The target is a heavy metal-binding domain-containing protein from Alphaproteobacteria. The site in question is a helix and the β-strand surface beside it, and the binder is an antibody Fv.

Target sequence: MALIATGNINYPYEVLGVVHATVSRTPTAGGCGNSGGLPIQEAYEEVTQALYDAALASGGDGVIHVGYDYRMSSANLGCNNTQPVFEVYGWGTAIRTTG

Starting design: VH: EVQLVESGGGLVQPGGSLRLSCAASLFFFSPSLMNWVRQAPGKGLEWVGEINKEKRGYTTHYAESVKGRFTISRDDSKNSLYLQMNSLKTEDTAVYYCARLGLSVKVFGGPNGYKPPWGQGTTVTVSS VL: DIVMTQTPLSLSVTPGQPASISCKSSQSLLDGIDKSMLNWVLQKPGQSPQRLIYEASDRDSGVPDRFSGSGSGTDFTLKISRVEAEDVGVYYCMQDYGLPTFGQGTKLEIK

Predicted complex (target, then binder):
């Protein structure tokens, strides 16, 4: 099970640094009326995955104090087609537990 | 720290079959879109195909040069990606890589940062 | 398929001098929020490929700042401000706007 928490944990660890991740998805490229893009839940999942992967790449085994922000904006896809897009931004503290 | 390891390459005759495996570790495999990329001797990189995650129905797409002959599958419980190659041709001779390509996830901060992983490759030789 | 065309295909550079590689796509790579879905990948001799640049201009972590990407839409450039011996290898542009395709590669050598 991946060690990911939105707050602190009750276990000793070394702080490795802050990690940030963002994802923005647009509707799929192509013709008019394309409304692709990620559901917001999938965007949160991808950001969370990226934060954890960054912690692992840094020699850690978890990420704590994870937080998120998001905004919606519009993209002009042509053909008078404007679709909502969203960006999810996440952050956390990469850690290595010392047990 | 090896995140992707390919295996199953070897020598095979034209018309034969071969199954490649890719073992993943040290990242979340199950929610990742995964790719196969190949490189013929002395040539450039060629995308072979992709397989999406479970939430996207494990949908696959293939390069025209391999469509109908190659099948990509995955087993998320084993963190494993597979390439079944049938009806092999001499043109399929290459080093085969598994990789994560083209993610629009931006990562910054942290001691080492993030790099989308590529395996070391496994060699397939199709020869009489 | 989106065709990616690189020039030059081979480049021989004196150490410390700049290098520049061009990549042109057969169609625009701009997404709906004006990000170009263009990547630069380096394959050093005897190694697996590794991404250097994504979204046309964003360096991956650990990539020296002497590498810079620029361009938008269909025309892209990778520049190395001062080539070092460790920079030798084959450079590929790759689009992920659609199903991925690679340029032919540009082999960088030291003179």
């Amino acid at each position: 099970m991946a060690l990911i928490a939105t707050g602190n944990i009750n276990y000793p660890y070394e702080v490795l640094g802050v990690v940030h991740a963002t994802v923005s998805r647009t509707p799929t490229a192509g013709g008019c009326g394309n409304s692709g893009g990620l559901p917001i839940q999938e965007a949160y999942e991808e950001v969370t995955q990226a934060l954890y992967d960054a912690a692992l790449a840094s020699g850690g085994d978890g990420v704590i104090h994870v937080g998120y922000d998001y905004r919606m904006s519009s993209a002009n896809l042509g053909c008078n087609n404007t679709q909502p897009v969203f960006e999810v931004y996440g952050w956390g503290t990469a850690i290595r537990t010392t047990g | 720290e090896v995140q992707l390891v390919e295996s199953g390459g070897g020598l095979v005759q034209p018309g034969g079959s071969l199954r490649l495996s890719c073992a993943a570790s040290l990242f979340f495999f199950s929610p990742s879109l995964m790719n196969w990329v190949r490189q013929a001797p002395g040539k450039g990189l060629e995308w072979v195909g992709e397989i999406n995650k479970e939430k996207r129905g494990y949908t696959t797409h293939y390069a025209e040069s391999v469509k109908g002959r190659f099948t990509i599958s995955r087993d998320d419980s084993k963190n494993s990606l597979y390439l079944q190659m049938n009806s092999l041709k001499t043109e399929d001779t290459a080093v085969y890589y598994c990789a994560r390509l083209g993610l629009s996830v931006k990562v910054f901060g942290g001691p080492n940062g993030y790099k989308p992983p590529w395996g070391q490759g496994t060699t397939v030789t199709v020869s009489s | 398929d989106i065709v990616m065309t690189q020039t030059p295909l081979s480049l021989s550079v004196t150490p410390g001098q700049p290098a520049s590689i061009s990549c042109k796509s057969s169609q625009s790579l701009l997404d709906g929020i004006d990000k170009s879905m263009l990547n630069w990948v380096l394959q050093k001799p005897g190694q697996s490929p590794q991404r250097l640049i994504y979204e046309a201009s964003d360096r991956d972590s650990g990539v020296p700042d002497r590498f810079s990407g620029s361009g938008s839409g269909t025309d892209f450039t990778l520049k190395i401000s001062r080539v070092e011996a460790e920079d030798v290898g084959v450079y590929y542009c790759m689009q992920d706007y659609g199903l991925p395709t690679f340029g032919q590669g540009t082999k960088l050598e030291i003179k």

Every structure and outcome here comes from computation, and none from a lab measurement. Binder residues carry HC or LC, for heavy or light chain, and all others belong to the target. Numbering runs sequentially along each chain rather than by an antibody scheme.

## Step 1: HC F28Y

Q: HC Phe28, in CDR-H1, rests against Ala2, Ile4, Gln49 and Tyr52, and its backbone hydrogen-bonds to Asp53. Does F28Y help or harm binding?

A: Neither, really, by prediction, so the starting design remains the current lead. Tyrosine keeps the helix contacts but leaves Ala2 and Ile4, which suggests those two are dispensable.

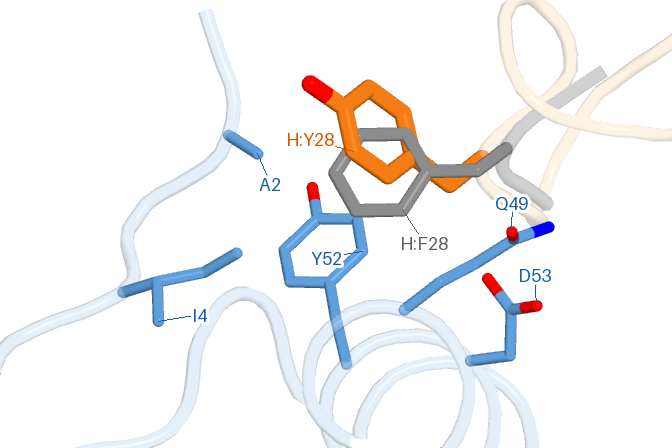
HC F28Y, with the old side chain gray, the new one orange, and target residues Ala2, Ile4, Gln49, Tyr52 and Asp53 blue. Each close-up shows one of several predicted models, with close polar atoms joined by dashes; the text counts only contacts that most of the models share.

## Step 2: HC K55Y

Q: HC Lys55, in CDR-H2, forms a salt bridge with Glu45 on the helix. Does K55Y gain or lose affinity?

A: Neither; predicted affinity is about the same, and lysine stays. Tyrosine lies against Gln41 and Glu42, and that packing may offset the lost charge pair.

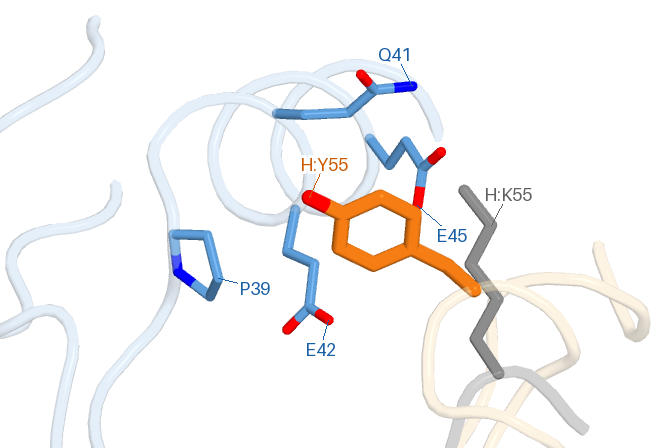
HC K55Y with target Pro39, Gln41, Glu42 and Glu45.

## Step 3: HC K53R

Q: HC Lys53, also in CDR-H2, pairs with Glu42. Is K53R at least as good as the current lead?

A: Yes, it is predicted to match it, though it is not carried forward. Arginine pairs with Glu45 instead, apparently an even trade between neighbouring acids.

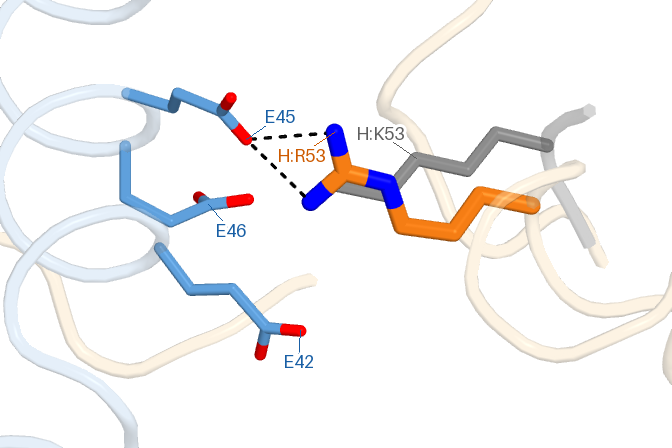
HC K53R with target Glu42, Glu45 and Glu46.

## Step 4: HC K106Q

Q: HC Lys106, in CDR-H3, leans on Thr22 and hydrogen-bonds to it, backbone to backbone. Does K106Q leave binding intact?

A: No, it impairs predicted binding, so lysine stays. The variant cannot be placed reliably on the target, leaving no contacts to explain the drop.

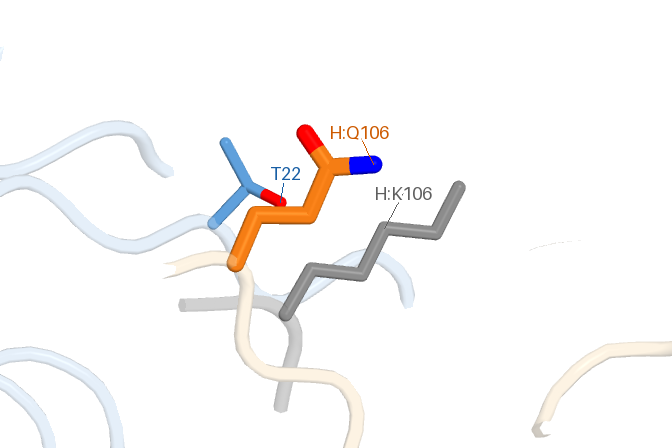
HC K106Q with target Thr22.

## Step 5: HC F108H

Q: HC Phe108, further along CDR-H3, sits against His20 and pairs with its backbone. Does F108H help or harm?

A: Neither, in the prediction, and the current lead stands. Histidine preserves both interactions, probably because one flat ring can stand in for another.

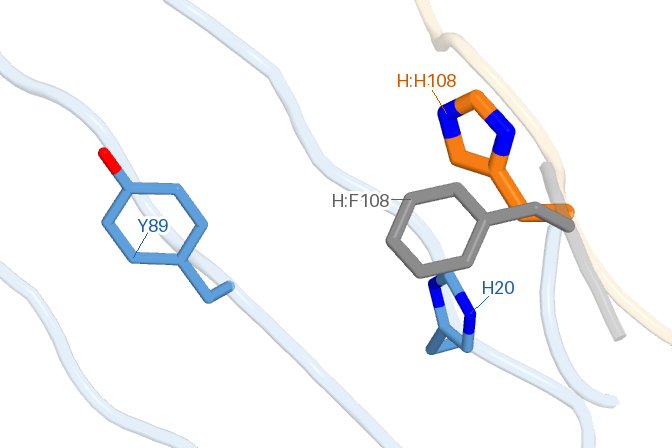
HC F108H with target His20 and Tyr89.

## Step 6: HC G110L

Q: HC Gly110, in CDR-H3, makes a main-chain hydrogen bond with Val18. Does G110L gain or lose affinity?

A: It gains predicted affinity and becomes the current lead. Leucine nestles among Gly17, Val19 and Ala94 on the strands and Ala54 on the helix. The Val18 bond disappears, as does the contact between HC Pro111 and Ser58, but covering these small nonpolar residues likely more than repays the loss.

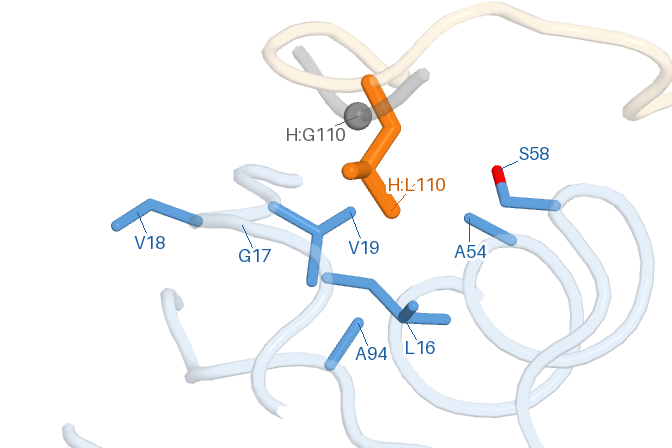
HC G110L with target residues including Gly17, Val18, Val19, Ala54 and Ala94.

## Step 7: HC S104T

Q: HC Ser104, in CDR-H3, shares a backbone hydrogen bond with Ser24. Does S104T meet the bar set by the current lead?

A: Yes, it draws level in the prediction, and serine is kept. Threonine exchanges that bond for contact with Arg25, seemingly at no net benefit.

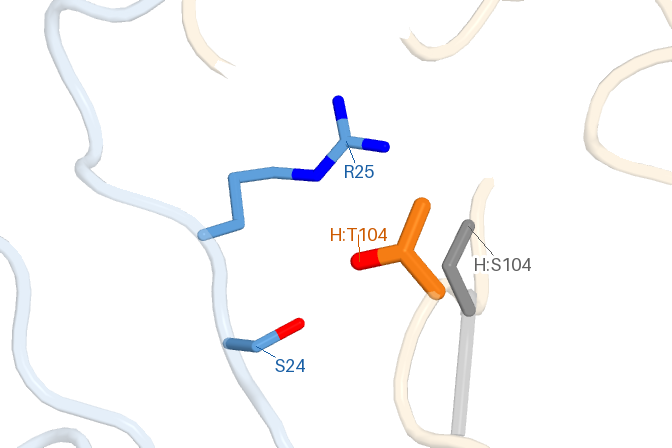
HC S104T with target Ser24 and Arg25.

## Step 8: HC F108W

Q: HC Phe108 still meets His20 through both packing and backbone pairing. Does F108W leave binding intact?

A: Yes, and predicted binding improves, so F108W joins G110L in the current lead. Tryptophan retains the His20 interactions and extends to Ala21, Thr22 and Tyr89. Its larger ring system probably helps by covering more of the strand. Elsewhere, HC Phe27 picks up Asp53, while LC Tyr97 loses a hydrogen bond to Ala29.

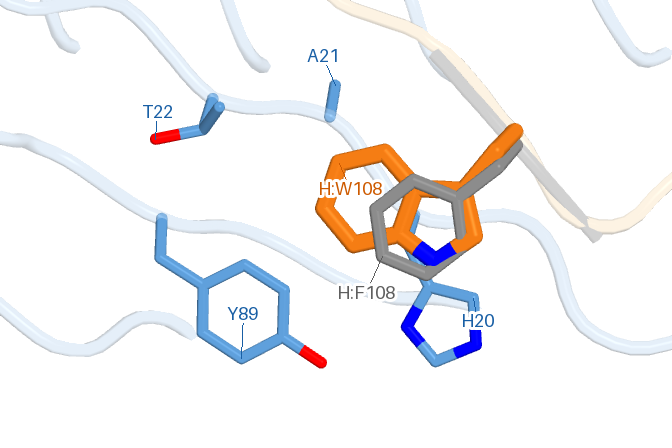
HC F108W with target His20, Ala21, Thr22 and Tyr89.

## Step 9: HC W108S

Q: HC Trp108 now spans His20, Ala21, Thr22 and Tyr89. Does W108S help or harm?

A: It harms modelled binding, and tryptophan stays. Serine holds the backbone bond to His20 but gives up the packing. With histidine equalling phenylalanine and tryptophan beating it, ring surface looks like what matters here.

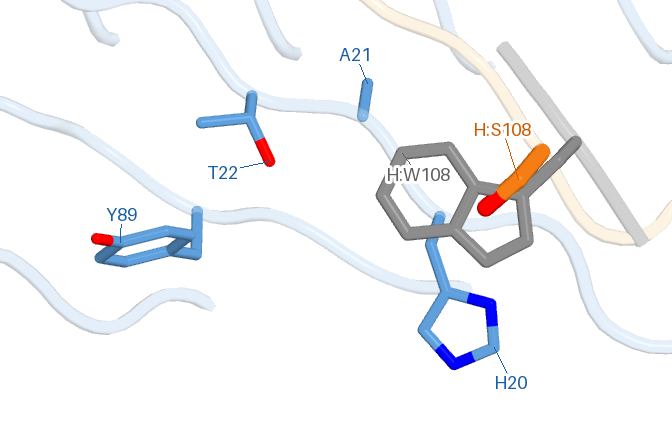
HC W108S with target His20, Ala21, Thr22 and Tyr89.

## Step 10: HC S104L

Q: In the current lead, HC Ser104 only grazes Thr22, Val23 and Arg25. Does S104L gain or lose affinity?

A: It loses predicted affinity and is dropped. Leucine merely brushes the same residues and Glu46, while contacts shift elsewhere, including losses in CDR-H1. A purely hydrophobic side chain may be poorly suited to these charged surroundings.

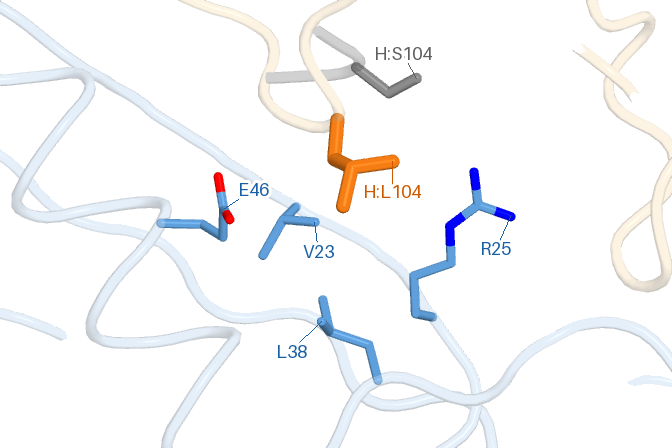
HC S104L with target Val23, Arg25, Leu38 and Glu46.

## Step 11: HC S104R

Q: HC Ser104 remains in light contact with Thr22, Val23 and Arg25. Is S104R at least the equal of the current lead?

A: Yes, it is predicted to surpass it, and it takes over as the current lead. The new arginine lies against Arg25, which LC Ile33 now touches too. Nearby positive charges would ordinarily repel, but arginines can stack their flat ends or align their long stems, so the packing may outweigh the repulsion.

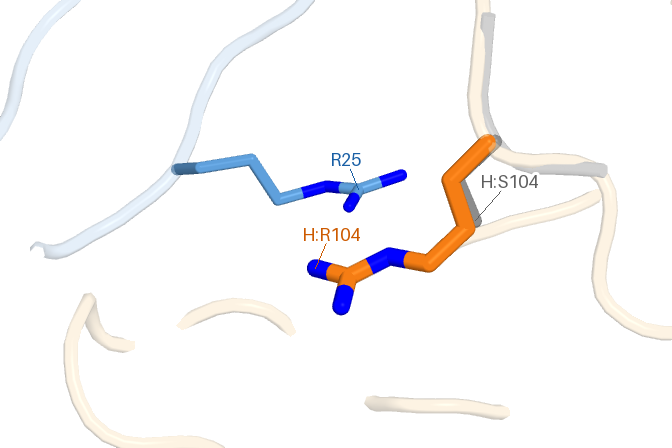
HC S104R with target Arg25.

## Step 12: HC K106Q

Q: HC Lys106 still pairs with the Thr22 backbone, now within a remodelled CDR-H3. Does K106Q leave binding intact in this setting?

A: No, predicted binding falls sharply, and lysine stays. Glutamine keeps the Thr22 bond, but the salt bridge from HC Arg100 to Asp53 is lost. Lysine's charge may support the loop's placement near the acidic helix, although its own contacts do not explain so large an effect.

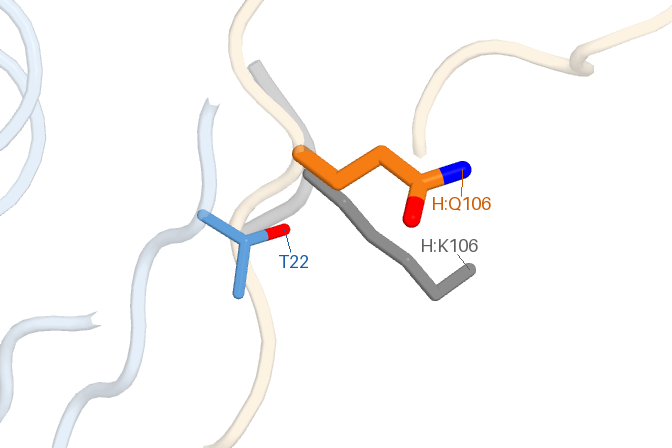
HC K106Q with target Thr22.

## Step 13: HC F28W

Q: HC Phe28 touches Ala2, Ile4, Gln49 and Tyr52, with backbone hydrogen bonds to Gln49 and Asp53. Does F28W help or harm?

A: Neither, as modelled, so phenylalanine remains. Tryptophan makes the same contacts, and its extra bulk seems to find nothing further to cover.

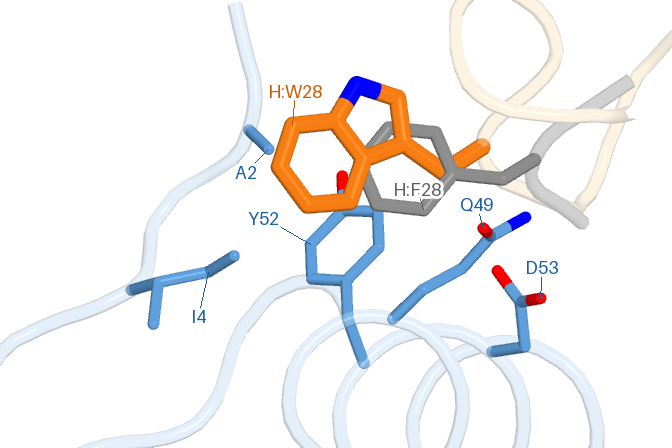
HC F28W with target Ala2, Ile4, Gln49, Tyr52 and Asp53.

## Step 14: HC F28I

Q: HC Phe28 bridges the helix and the N-terminal Ala2 and Ile4. Does F28I gain or lose affinity?

A: Neither; expected affinity is about unchanged, and the current lead stands. Isoleucine lets go of Ala2, Ile4 and the hydrogen bond to Gln49, but still touches Gln49 and Tyr52 and bonds to Asp53. Those helix contacts, common to every residue tried here, appear sufficient.

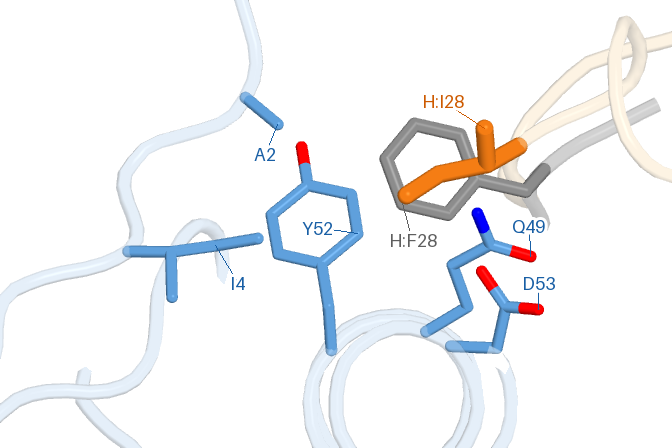
HC F28I with target Ala2, Ile4, Gln49, Tyr52 and Asp53.

## Step 15: HC G109E

Q: HC Gly109, in CDR-H3, just skims Val18 and His20. Does G109E measure up to the current lead?

A: No, it is predicted to fall far short, and glycine stays. No dependable bound arrangement emerges, so the cause is uncertain. The loop may need glycine's flexibility, or lack room for a charged side chain.

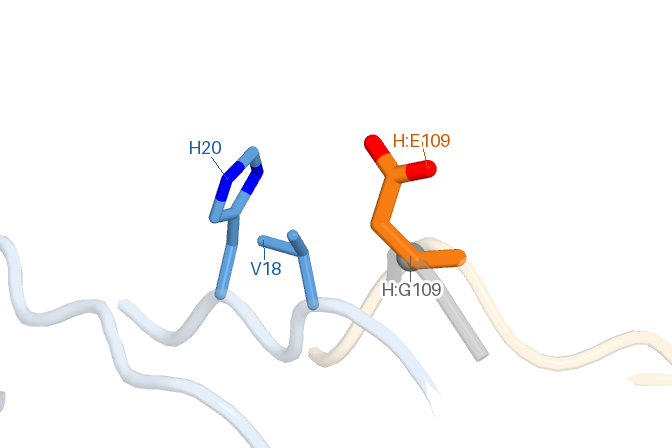
HC G109E with target Val18 and His20.

## What this target wants

The best design carries HC G110L, F108W and S104R. Its predicted binding is far better than the start's, and its interface is modelled with confidence.

Final design: VH: EVQLVESGGGLVQPGGSLRLSCAASLFFFSPSLMNWVRQAPGKGLEWVGEINKEKRGYTTHYAESVKGRFTISRDDSKNSLYLQMNSLKTEDTAVYYCARLGLRVKVWGLPNGYKPPWGQGTTVTVSS VL: DIVMTQTPLSLSVTPGQPASISCKSSQSLLDGIDKSMLNWVLQKPGQSPQRLIYEASDRDSGVPDRFSGSGSGTDFTLKISRVEAEDVGVYYCMQDYGLPTFGQGTKLEIK

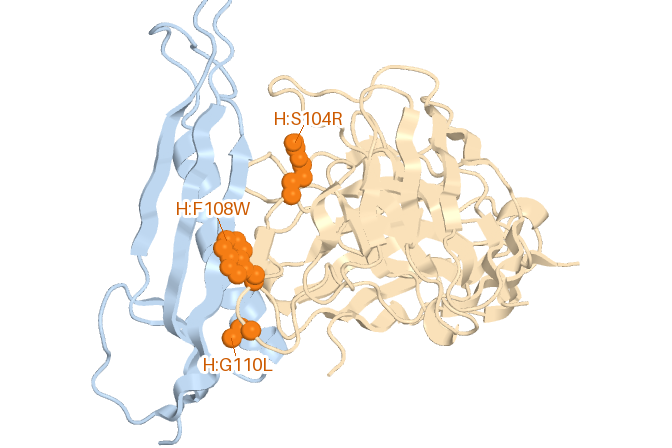
The whole final complex, with the target pale blue, the binder pale orange and the side chains that differ from the start as orange spheres.

The predictions favor a CDR-H3 that pairs with the target's strand at His20 and Thr22 and covers the surface alongside. That means a broad aromatic ring at HC 108, a hydrophobic side chain such as leucine at HC 110 between strands and helix, and arginine at HC 104 against Arg25.

Along the helix, HC Lys55, HC Arg56 and HC Arg100 meet Glu45, Glu42 and Asp53, respectively. The positions varied on this side are more forgiving: HC 28 accepts other aromatics or isoleucine, HC 53 accepts arginine and HC 55 tyrosine, all without predicted gain.

The substitutions to avoid, on these predictions, are serine at HC 108, leucine at HC 104 and, above all, glutamine in place of HC Lys106 or glutamate in place of HC Gly109.